# Designing a minibinder for a PadR domain

How can a small protein cover a surface that mixes positive charges with aromatic rings and hydrocarbon? That is the problem posed by the PadR N-terminal domain-containing transcription regulator from Chthoniobacterales. All structures and binding effects here come from computation, not experiment.

Target sequence: MTELDHTVLALIARDGPLSAYDVRKDFAASLTPSWSSSTGSIYPSIRRLVEGGFARASAPQGARGKQKLTITRAGRASLTEWLRTATALTAAPTPDPIRTRVHFLRLLSKSARVKFLSDARESTEAALAEAEARTAQRKAAGAAKEGYLPGVGVEYELRARRDWLKLLARELT

Starting binder, 69 residues: MKLTNEELFEILFKRYEEQGGSSTLYLYLEYFFHENIADEYPEAEDLSPDETHELFEDFYDFVQAKRAQ

Modelled complex:
Amino acid sequence: MTELDHTVLALIARDGPLSAYDVRKDFAASLTPSWSSSTGSIYPSIRRLVEGGFARASAPQGARGKQKLTITRAGRASLTEWLRTATALTAAPTPDPIRTRVHFLRLLSKSARVKFLSDARESTEAALAEAEARTAQRKAAGAAKEGYLPGVGVEYELRARRDWLKLLARELT
Amino acid sequence: MKLTNEELFEILFKRYEEQGGSSTLYLYLEYFFHENIADEYPEAEDLSPDETHELFEDFYDFVQAKRAQ
């Protein structure tokens, strides 16, 4: 089971019974762009979970025979093990498009490097402002700590990236 | 090249049957549609979740109408 599969299973466990469409909508509301961009992968993930016995589809209901998903005993066991596991893999840095480009910035002129780093910093500042606004909105709406603390983690990452980009501007221009 | 929705649904349903699909249950058609729509309609990647869902429900109704014949 992939990280995506366990994330989908966790949504079903937390919010179930859910239709596949409900799962996709919850996933599309993610603050993390990588999770939002995985919406096309949600249905293959749901199919794997149901076929693997980690989730179960209800009997068809209504005019179109819609089905809701619930977690199984096997699914809950897998989810619990995944949630408690912290390994070197879970702590590893994720792919970072800016970090990758930094390896190759000497292929650009100095002025192009200055512009890239300035643009990256502006984009990072905009993303940080959005993340801060989303955390504030969730707090104002009465979200529990687990509802807003993941967004606080994104803010720490974006602040660190901002500071890192300032260093890069100094060292590579 | 543009396809009408009916033309698109004919192609998708033929593909479903060629893959051995026999069920008309909503969830099975939902799996199939979302796994295959981008191959036949690349612009689907630009649709919102609500727009894609509405298109799927039209496909579902098309399949039911076909099987009722």
């Amino acid at each position: 089971m992939t990280e995506l599969d366990h994330t989908v299973l966790a949504l079903i466990a937390r919010d179930g019974p859910l239709s596949a469409y409900d799962v996709r909508k919850d996933f599309a509301a993610s603050l993390t762009p990588s999770w939002s961009s995985s919406t096309g992968s949600i249905y293959p993930s749901i199919r794997r979970l149901v076929e693997g016995g980690f989730a179960r589809a209800s009997a068809p209901q209504g005019a179109r025979g819609k089905q809701k998903l619930t977690i199984t005993r096997a699914g809950r066991a897998s989810l619990t093990e995944w949630l408690r596991t912290a390994t070197a893999l879970t702590a590893a840095p994720t792919p970072d498009p800016i970090r990758t480009r930094v390896h190759f910035l000497r292929l650009l002129s100095k002025s192009a490097r200055v512009k890239f780093l300035s643009d990256a910093r502006e984009s990072t500042e905009a993303a940080l402002a959005e993340a801060e606004a989303r955390t504030a909105q969730r707090k104002a709406a009465g979200a529990a700590k687990e509802g807003y603390l993941p967004g606080v983690g994104v803010e720490y990452e974006l602040r660190a990236r901002r500071d890192w980009l300032k260093l890069l501007a100094r060292e590579l221009t | 090249m543009k396809l009408t929705n009916e033309e698109l649904f004919e192609i998708l349903f033929k593909r479903y049957e060629e893959q051995g699909g026999s069920s008309t249950l909503y969830l099975y058609l939902e799996y199939f549609f979302h796994e295959n729509i981008a191959d036949e309609y690349p612009e689907a990647e630009d649709l919102s979740p609500d727009e894609t869902h509405e298109l799927f429900e039209d496909f579902y109704d098309f399949v039911q109408a076909k099987r009722a014949q």

The binder meets the target mainly through its second and third helices. Every substitution is made in the binder, starting from the running best.

## H34I and D50W

Problem: H34 rests against target Y43, and D50 hydrogen-bonds to target Y21. How does predicted binding shift with H34I and D50W?

Solution: Downward, with no reliable pose. Two polar partners for tyrosines disappear together, and either loss could matter.

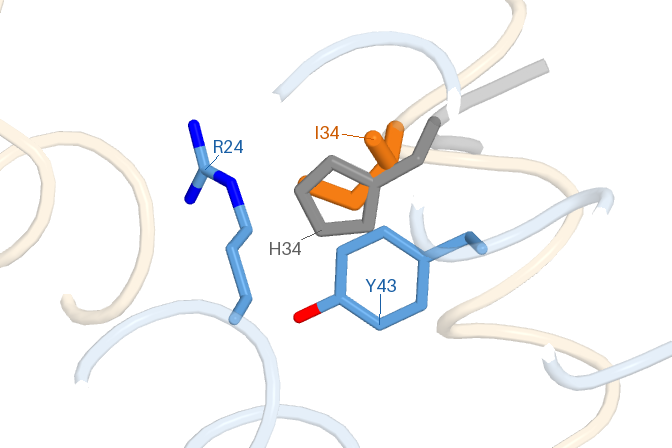
H34I near target R24 and Y43, with the old side chain gray, the new one orange and target residues blue. In every panel, a dashed line is a polar contact in that particular model; some don't hold up in repeat predictions, and the text doesn't count them.

## E30W, E35A and E57G

Problem: E30 hydrogen-bonds to target Y43, while E35 forms a salt bridge with target R47, and E57 with target R64 and K66. With E30W, E35A and E57G, which way would binding move?

Solution: Downward, most likely, and the pose is uncertain. Three acids leave a basic surface, and glycine may also weaken helix 3.

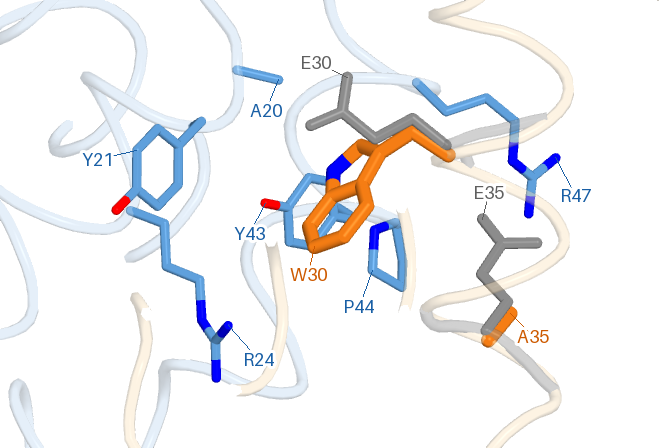
E30W and E35A, overlaid on the earlier pose, near target Y21, Y43 and R47.

## E35Q, E57Q and D61N

Problem: E35, E57 and D61 pair with target R47, R64 and K66. Is the E35Q, E57Q, D61N variant predicted to outperform the running best?

Solution: No, it underperforms and lacks a dependable pose. Amides keep roughly the same shape, which points to lost charge as the cause.

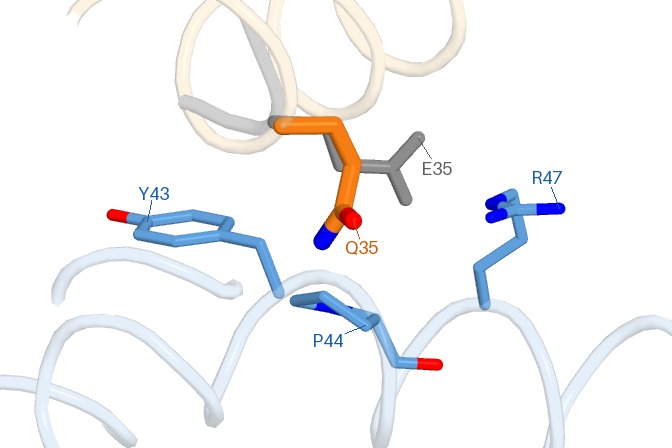
E35Q, overlaid on the earlier pose, near target Y43, P44 and R47.

## T52Q and Y60F

Problem: T52 has no steady contact; Y60 lies against target R64 and hydrogen-bonds to its backbone. Do T52Q and Y60F tighten the modelled grip?

Solution: Seemingly yes, and both carry forward. F60 still packs against R64, so the hydroxyl appears dispensable, while Q52 grazes target T39. Either substitution could be responsible.

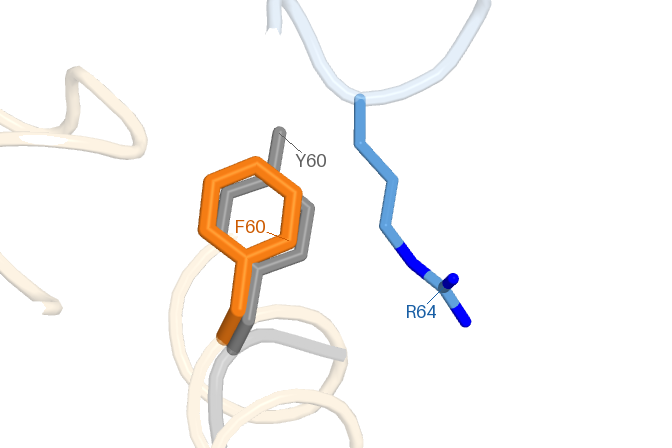
Y60F beside target R64.

## L25I, Y31W and D61A

Problem: L25 brushes target P60 and Q67, Y31 contacts target I46 and R47, and D61 pairs with target R64. Would L25I, Y31W and D61A be expected to raise or lower binding?

Solution: Lower it, with no convincing pose. Tryptophan may crowd its site, and alanine cannot form a salt bridge.

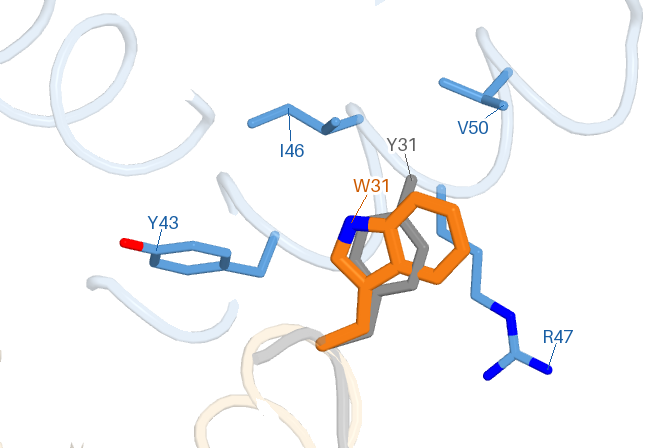
Y31W near target Y43, I46, R47 and V50.

## Y26R, E30D and F60E

Problem: Y26 lies along target R64 and K66, E30 meets target Y43, and F60 also covers R64. What is the predicted outcome of Y26R, E30D and F60E?

Solution: A large reduction, leaving the pose unresolved. R64 loses two aromatic neighbours and may repel the new arginine, while aspartate shortens the reach toward Y43.

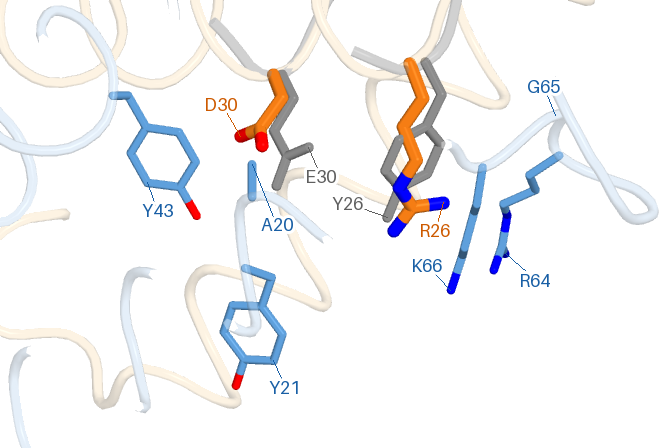
Y26R and E30D, overlaid on the earlier pose, near target Y43, R64 and K66.

## P49I

Problem: P49, in helix 3, only skims target Y21 and R24. Does P49I shift computed binding?

Solution: It shifts upward, and I49 is kept. Isoleucine packs against both residues, and binder D50 gains a salt bridge to target K25. The branched side chain probably fills space that proline leaves open.

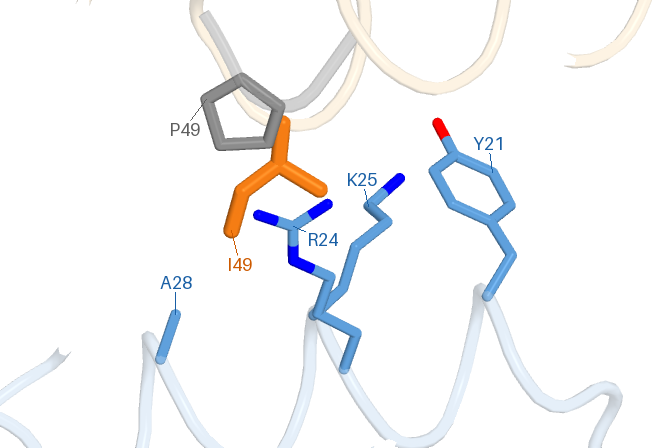
P49I near target Y21, R24, K25 and A28.

## E35H and Q52T

Problem: E35 contacts target P44 and pairs with target R47; Q52 now hydrogen-bonds to target R24. Where would E35H and Q52T take binding?

Solution: Downward, the prediction says. H35 only grazes P44, and T52 makes no lasting contact. Losing both links to arginines plausibly explains the drop.

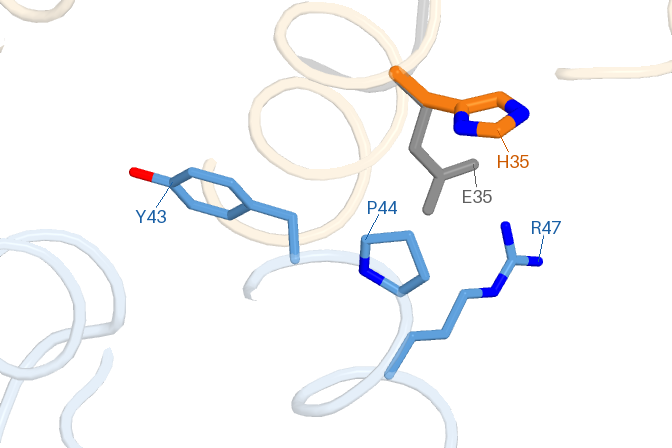
E35H near target Y43, P44 and R47.

## Y31M, I49L and D61E

Problem: Y31 contacts target I46 and R47, I49 target Y21 and R24, and D61 target R64. Are Y31M, I49L and D61E predicted to beat the running best?

Solution: No, the variant falls behind. M31 and E61 retain those contacts, and binder L27 gains a backbone hydrogen bond to target Q67. However, L49 trades Y21 for target A28, and binder D50 loses its bridge to target K25, possibly the costlier changes.

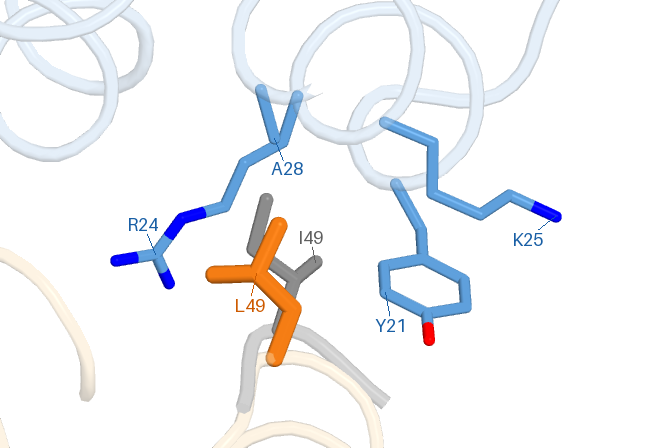
I49L near target Y21, R24, K25 and A28.

## Q52L, H53E and E57D

Problem: Q52 bonds to target R24, H53 rests on target Y21, and E57 bridges target R64 and K66. Do Q52L, H53E and E57D give a tighter predicted hold?

Solution: Seemingly not; it loosens greatly, and no clear pose emerges. Leucine cannot make the hydrogen bond, glutamate offers no ring, and aspartate may fall short.

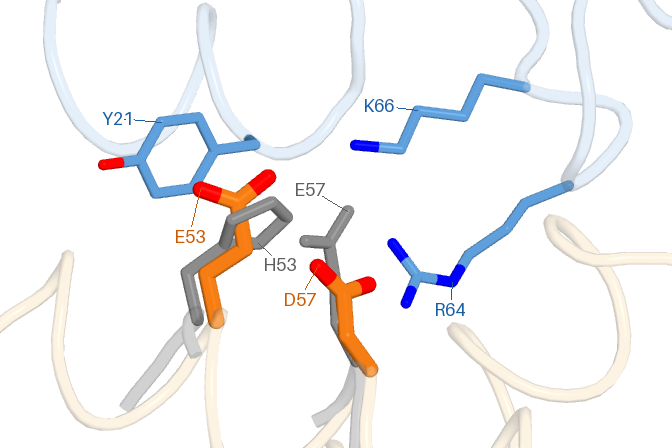
E57D and H53E near target Y21, R64 and K66.

## L27E, E30Q and D50N

Problem: L27 contacts target Q67, E30 target Y43, and D50 target Y21 and K25. Should L27E, E30Q and D50N raise or lower modelled binding?

Solution: Lower it sharply, with no trustworthy pose. A packing position becomes charged while two acids become neutral, and any of these could hurt.

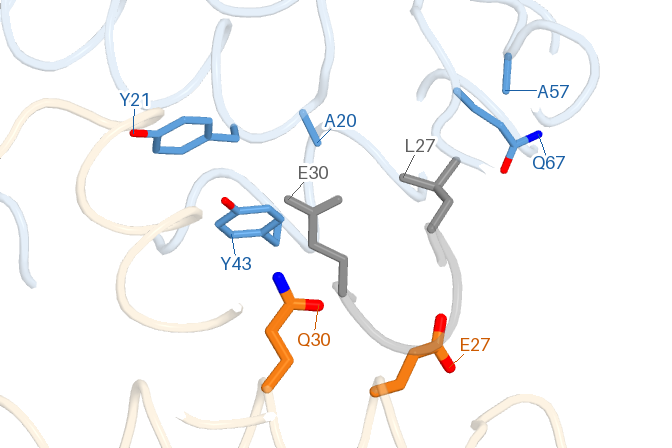
E30Q and L27E, overlaid on the earlier pose, near target Y21, Y43 and Q67.

## K2N

Problem: K2 sits in a loop without steady target contact. What is the computed effect of K2N?

Solution: No meaningful shift, so K2 stays. N2 is likewise off the interface, and added packing between binder E35 and target R47 brings no evident benefit.

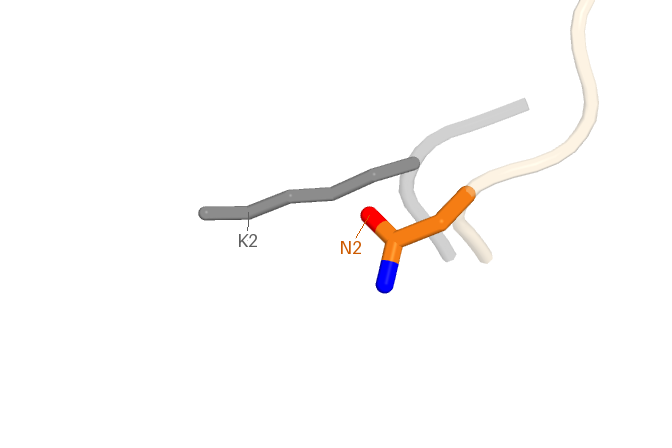
K2N, with no target residue close enough to draw.

## Y31L and D46E

Problem: Y31 lies against target I46 and R47; binder D46, in a loop, has no steady contact. How does predicted binding respond to Y31L and D46E?

Solution: It rises, and both carry forward. L31 contacts target Y43, I46 and R47, while E46 stays off the interface. Binder L27 gains a backbone hydrogen bond to target Q67, E35 packs against R47, and E30 swaps packing on Y43 for a bond to target Y21's backbone. Leucine may let helix 2 settle better, though it is not tested alone.

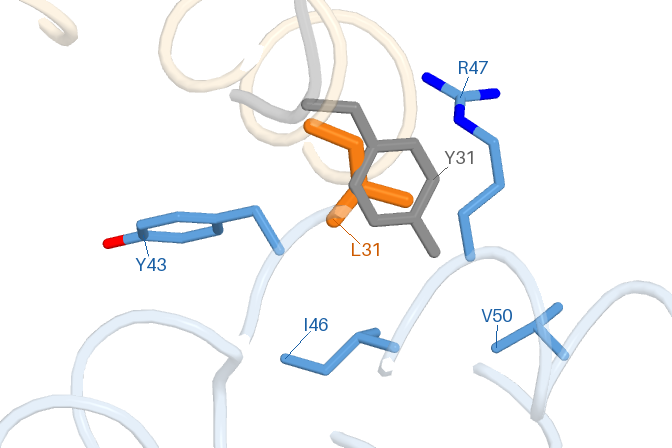
Y31L near target Y43, I46, R47 and V50.

## L25Q and L27Y

Problem: L25 skims target P60 and Q67, and L27 both packs against and bonds to Q67. Which way would L25Q and L27Y move binding?

Solution: Far downward, by prediction. Yet Q25 packs against P60, and Y27 keeps its Q67 contacts while adding target V50 and A57. These contacts do not explain the loss.

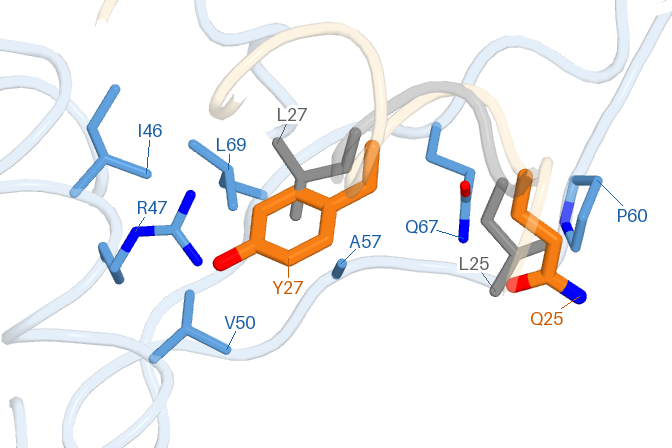
L27Y and L25Q near target V50, A57, P60 and Q67.

## L27M and L31V

Problem: L27 holds target Q67, and L31 spans target Y43, I46 and R47. Is the L27M, L31V variant expected to outperform the running best?

Solution: No, it does far worse. M27 reaches target A57 and L69 but loses the backbone bond to Q67, and V31 retains only R47. Valine is probably too short, though methionine may share the blame.

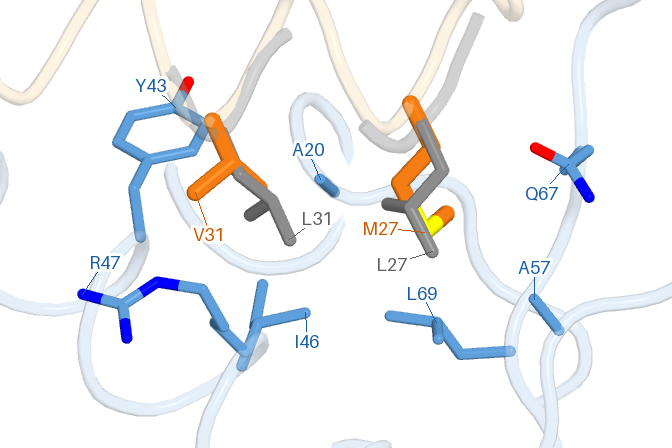
L27M and L31V near target Y43, I46, R47, A57, Q67 and L69.

## H34I and I49Y

Problem: H34 contacts target Y43, and I49 target Y21 and R24. Do H34I and I49Y strengthen the modelled grip?

Solution: Seemingly not; it weakens greatly, and the pose is doubtful. Tyrosine may be too bulky at 49, but H34I now appears in two losing variants and is also suspect.

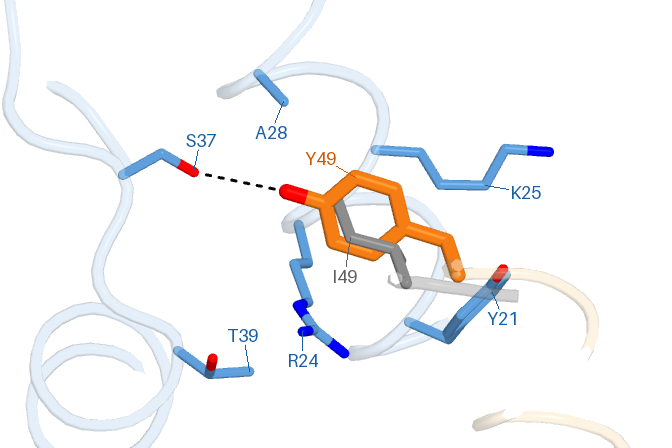
I49Y near target Y21, R24, K25 and A28.

## Y28D, D39K and A44L

Problem: Y28 brushes target R47 and V50, while D39 and A44 have no steady contact. Would Y28D, D39K and A44L raise or lower predicted binding?

Solution: Raise it, and all three are kept. D28 only grazes R47, K39 and L44 remain off the interface, and binder E30 again packs against target Y43. Charge attraction to R47 could help, but the contacts leave the gain largely unexplained.

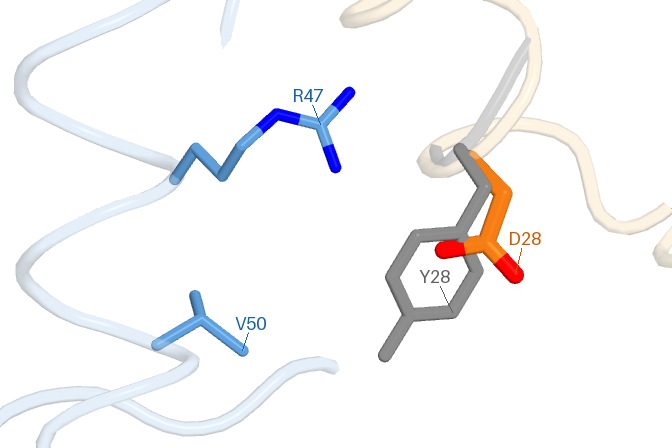
Y28D near target R47 and V50.

## L25F and L27Y

Problem: L25 still skims target P60 and Q67, and L27 bonds to Q67. What is the predicted outcome of L25F and L27Y?

Solution: A reduction. F25 grazes Q67, and Y27 adds target A57 but loses the backbone bond. Binder Y26 also loses contact with target G65, and H34 its hydrogen bond to target Y43. The larger rings may displace helix 2.

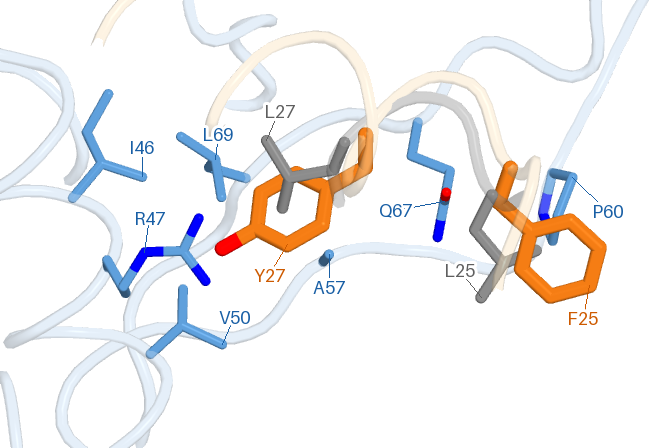
L27Y and L25F near target A57, P60 and Q67.

## The resulting design

The best design carries Y28D, Y31L, D39K, A44L, D46E, P49I, T52Q and Y60F. It is predicted to bind far better than the start, with a confidently modelled interface.

Final sequence: MKLTNEELFEILFKRYEEQGGSSTLYLDLELFFHENIAKEYPELEELSIDEQHELFEDFFDFVQAKRAQ

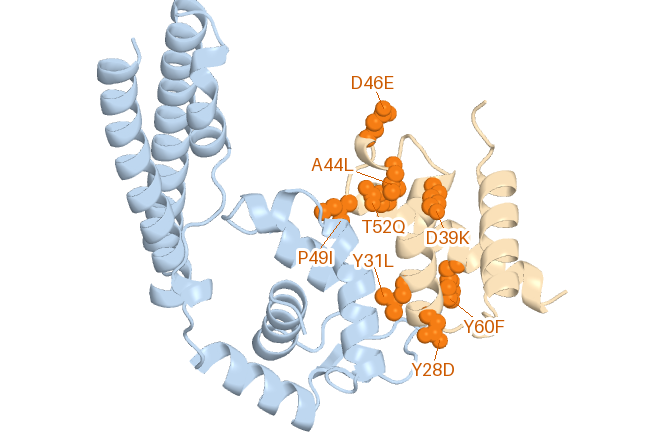
The whole final complex, with the target pale blue, the binder pale orange and side chains that differ from the start as orange spheres.

## What this target wants

The predictions favor acids at binder positions 35, 57 and 61, facing target R47, R64 and K66, and aromatic rings at 26 and 60 against R64. They favor leucine at 27 against target Q67, leucine at 31 across target Y43, I46 and R47, and isoleucine at 49 against target Y21 and R24. Polar partners complete the interface: binder E30 and H34 for Y43, D50 and H53 for Y21, and Q52 for R24.

They disfavor neutralizing the interface acids, enlarging 27, shrinking 31 to valine, or placing rings at 49 or tryptophan at 31. Most of these preferences are inferred from combined substitutions; only the gain from I49 is isolated.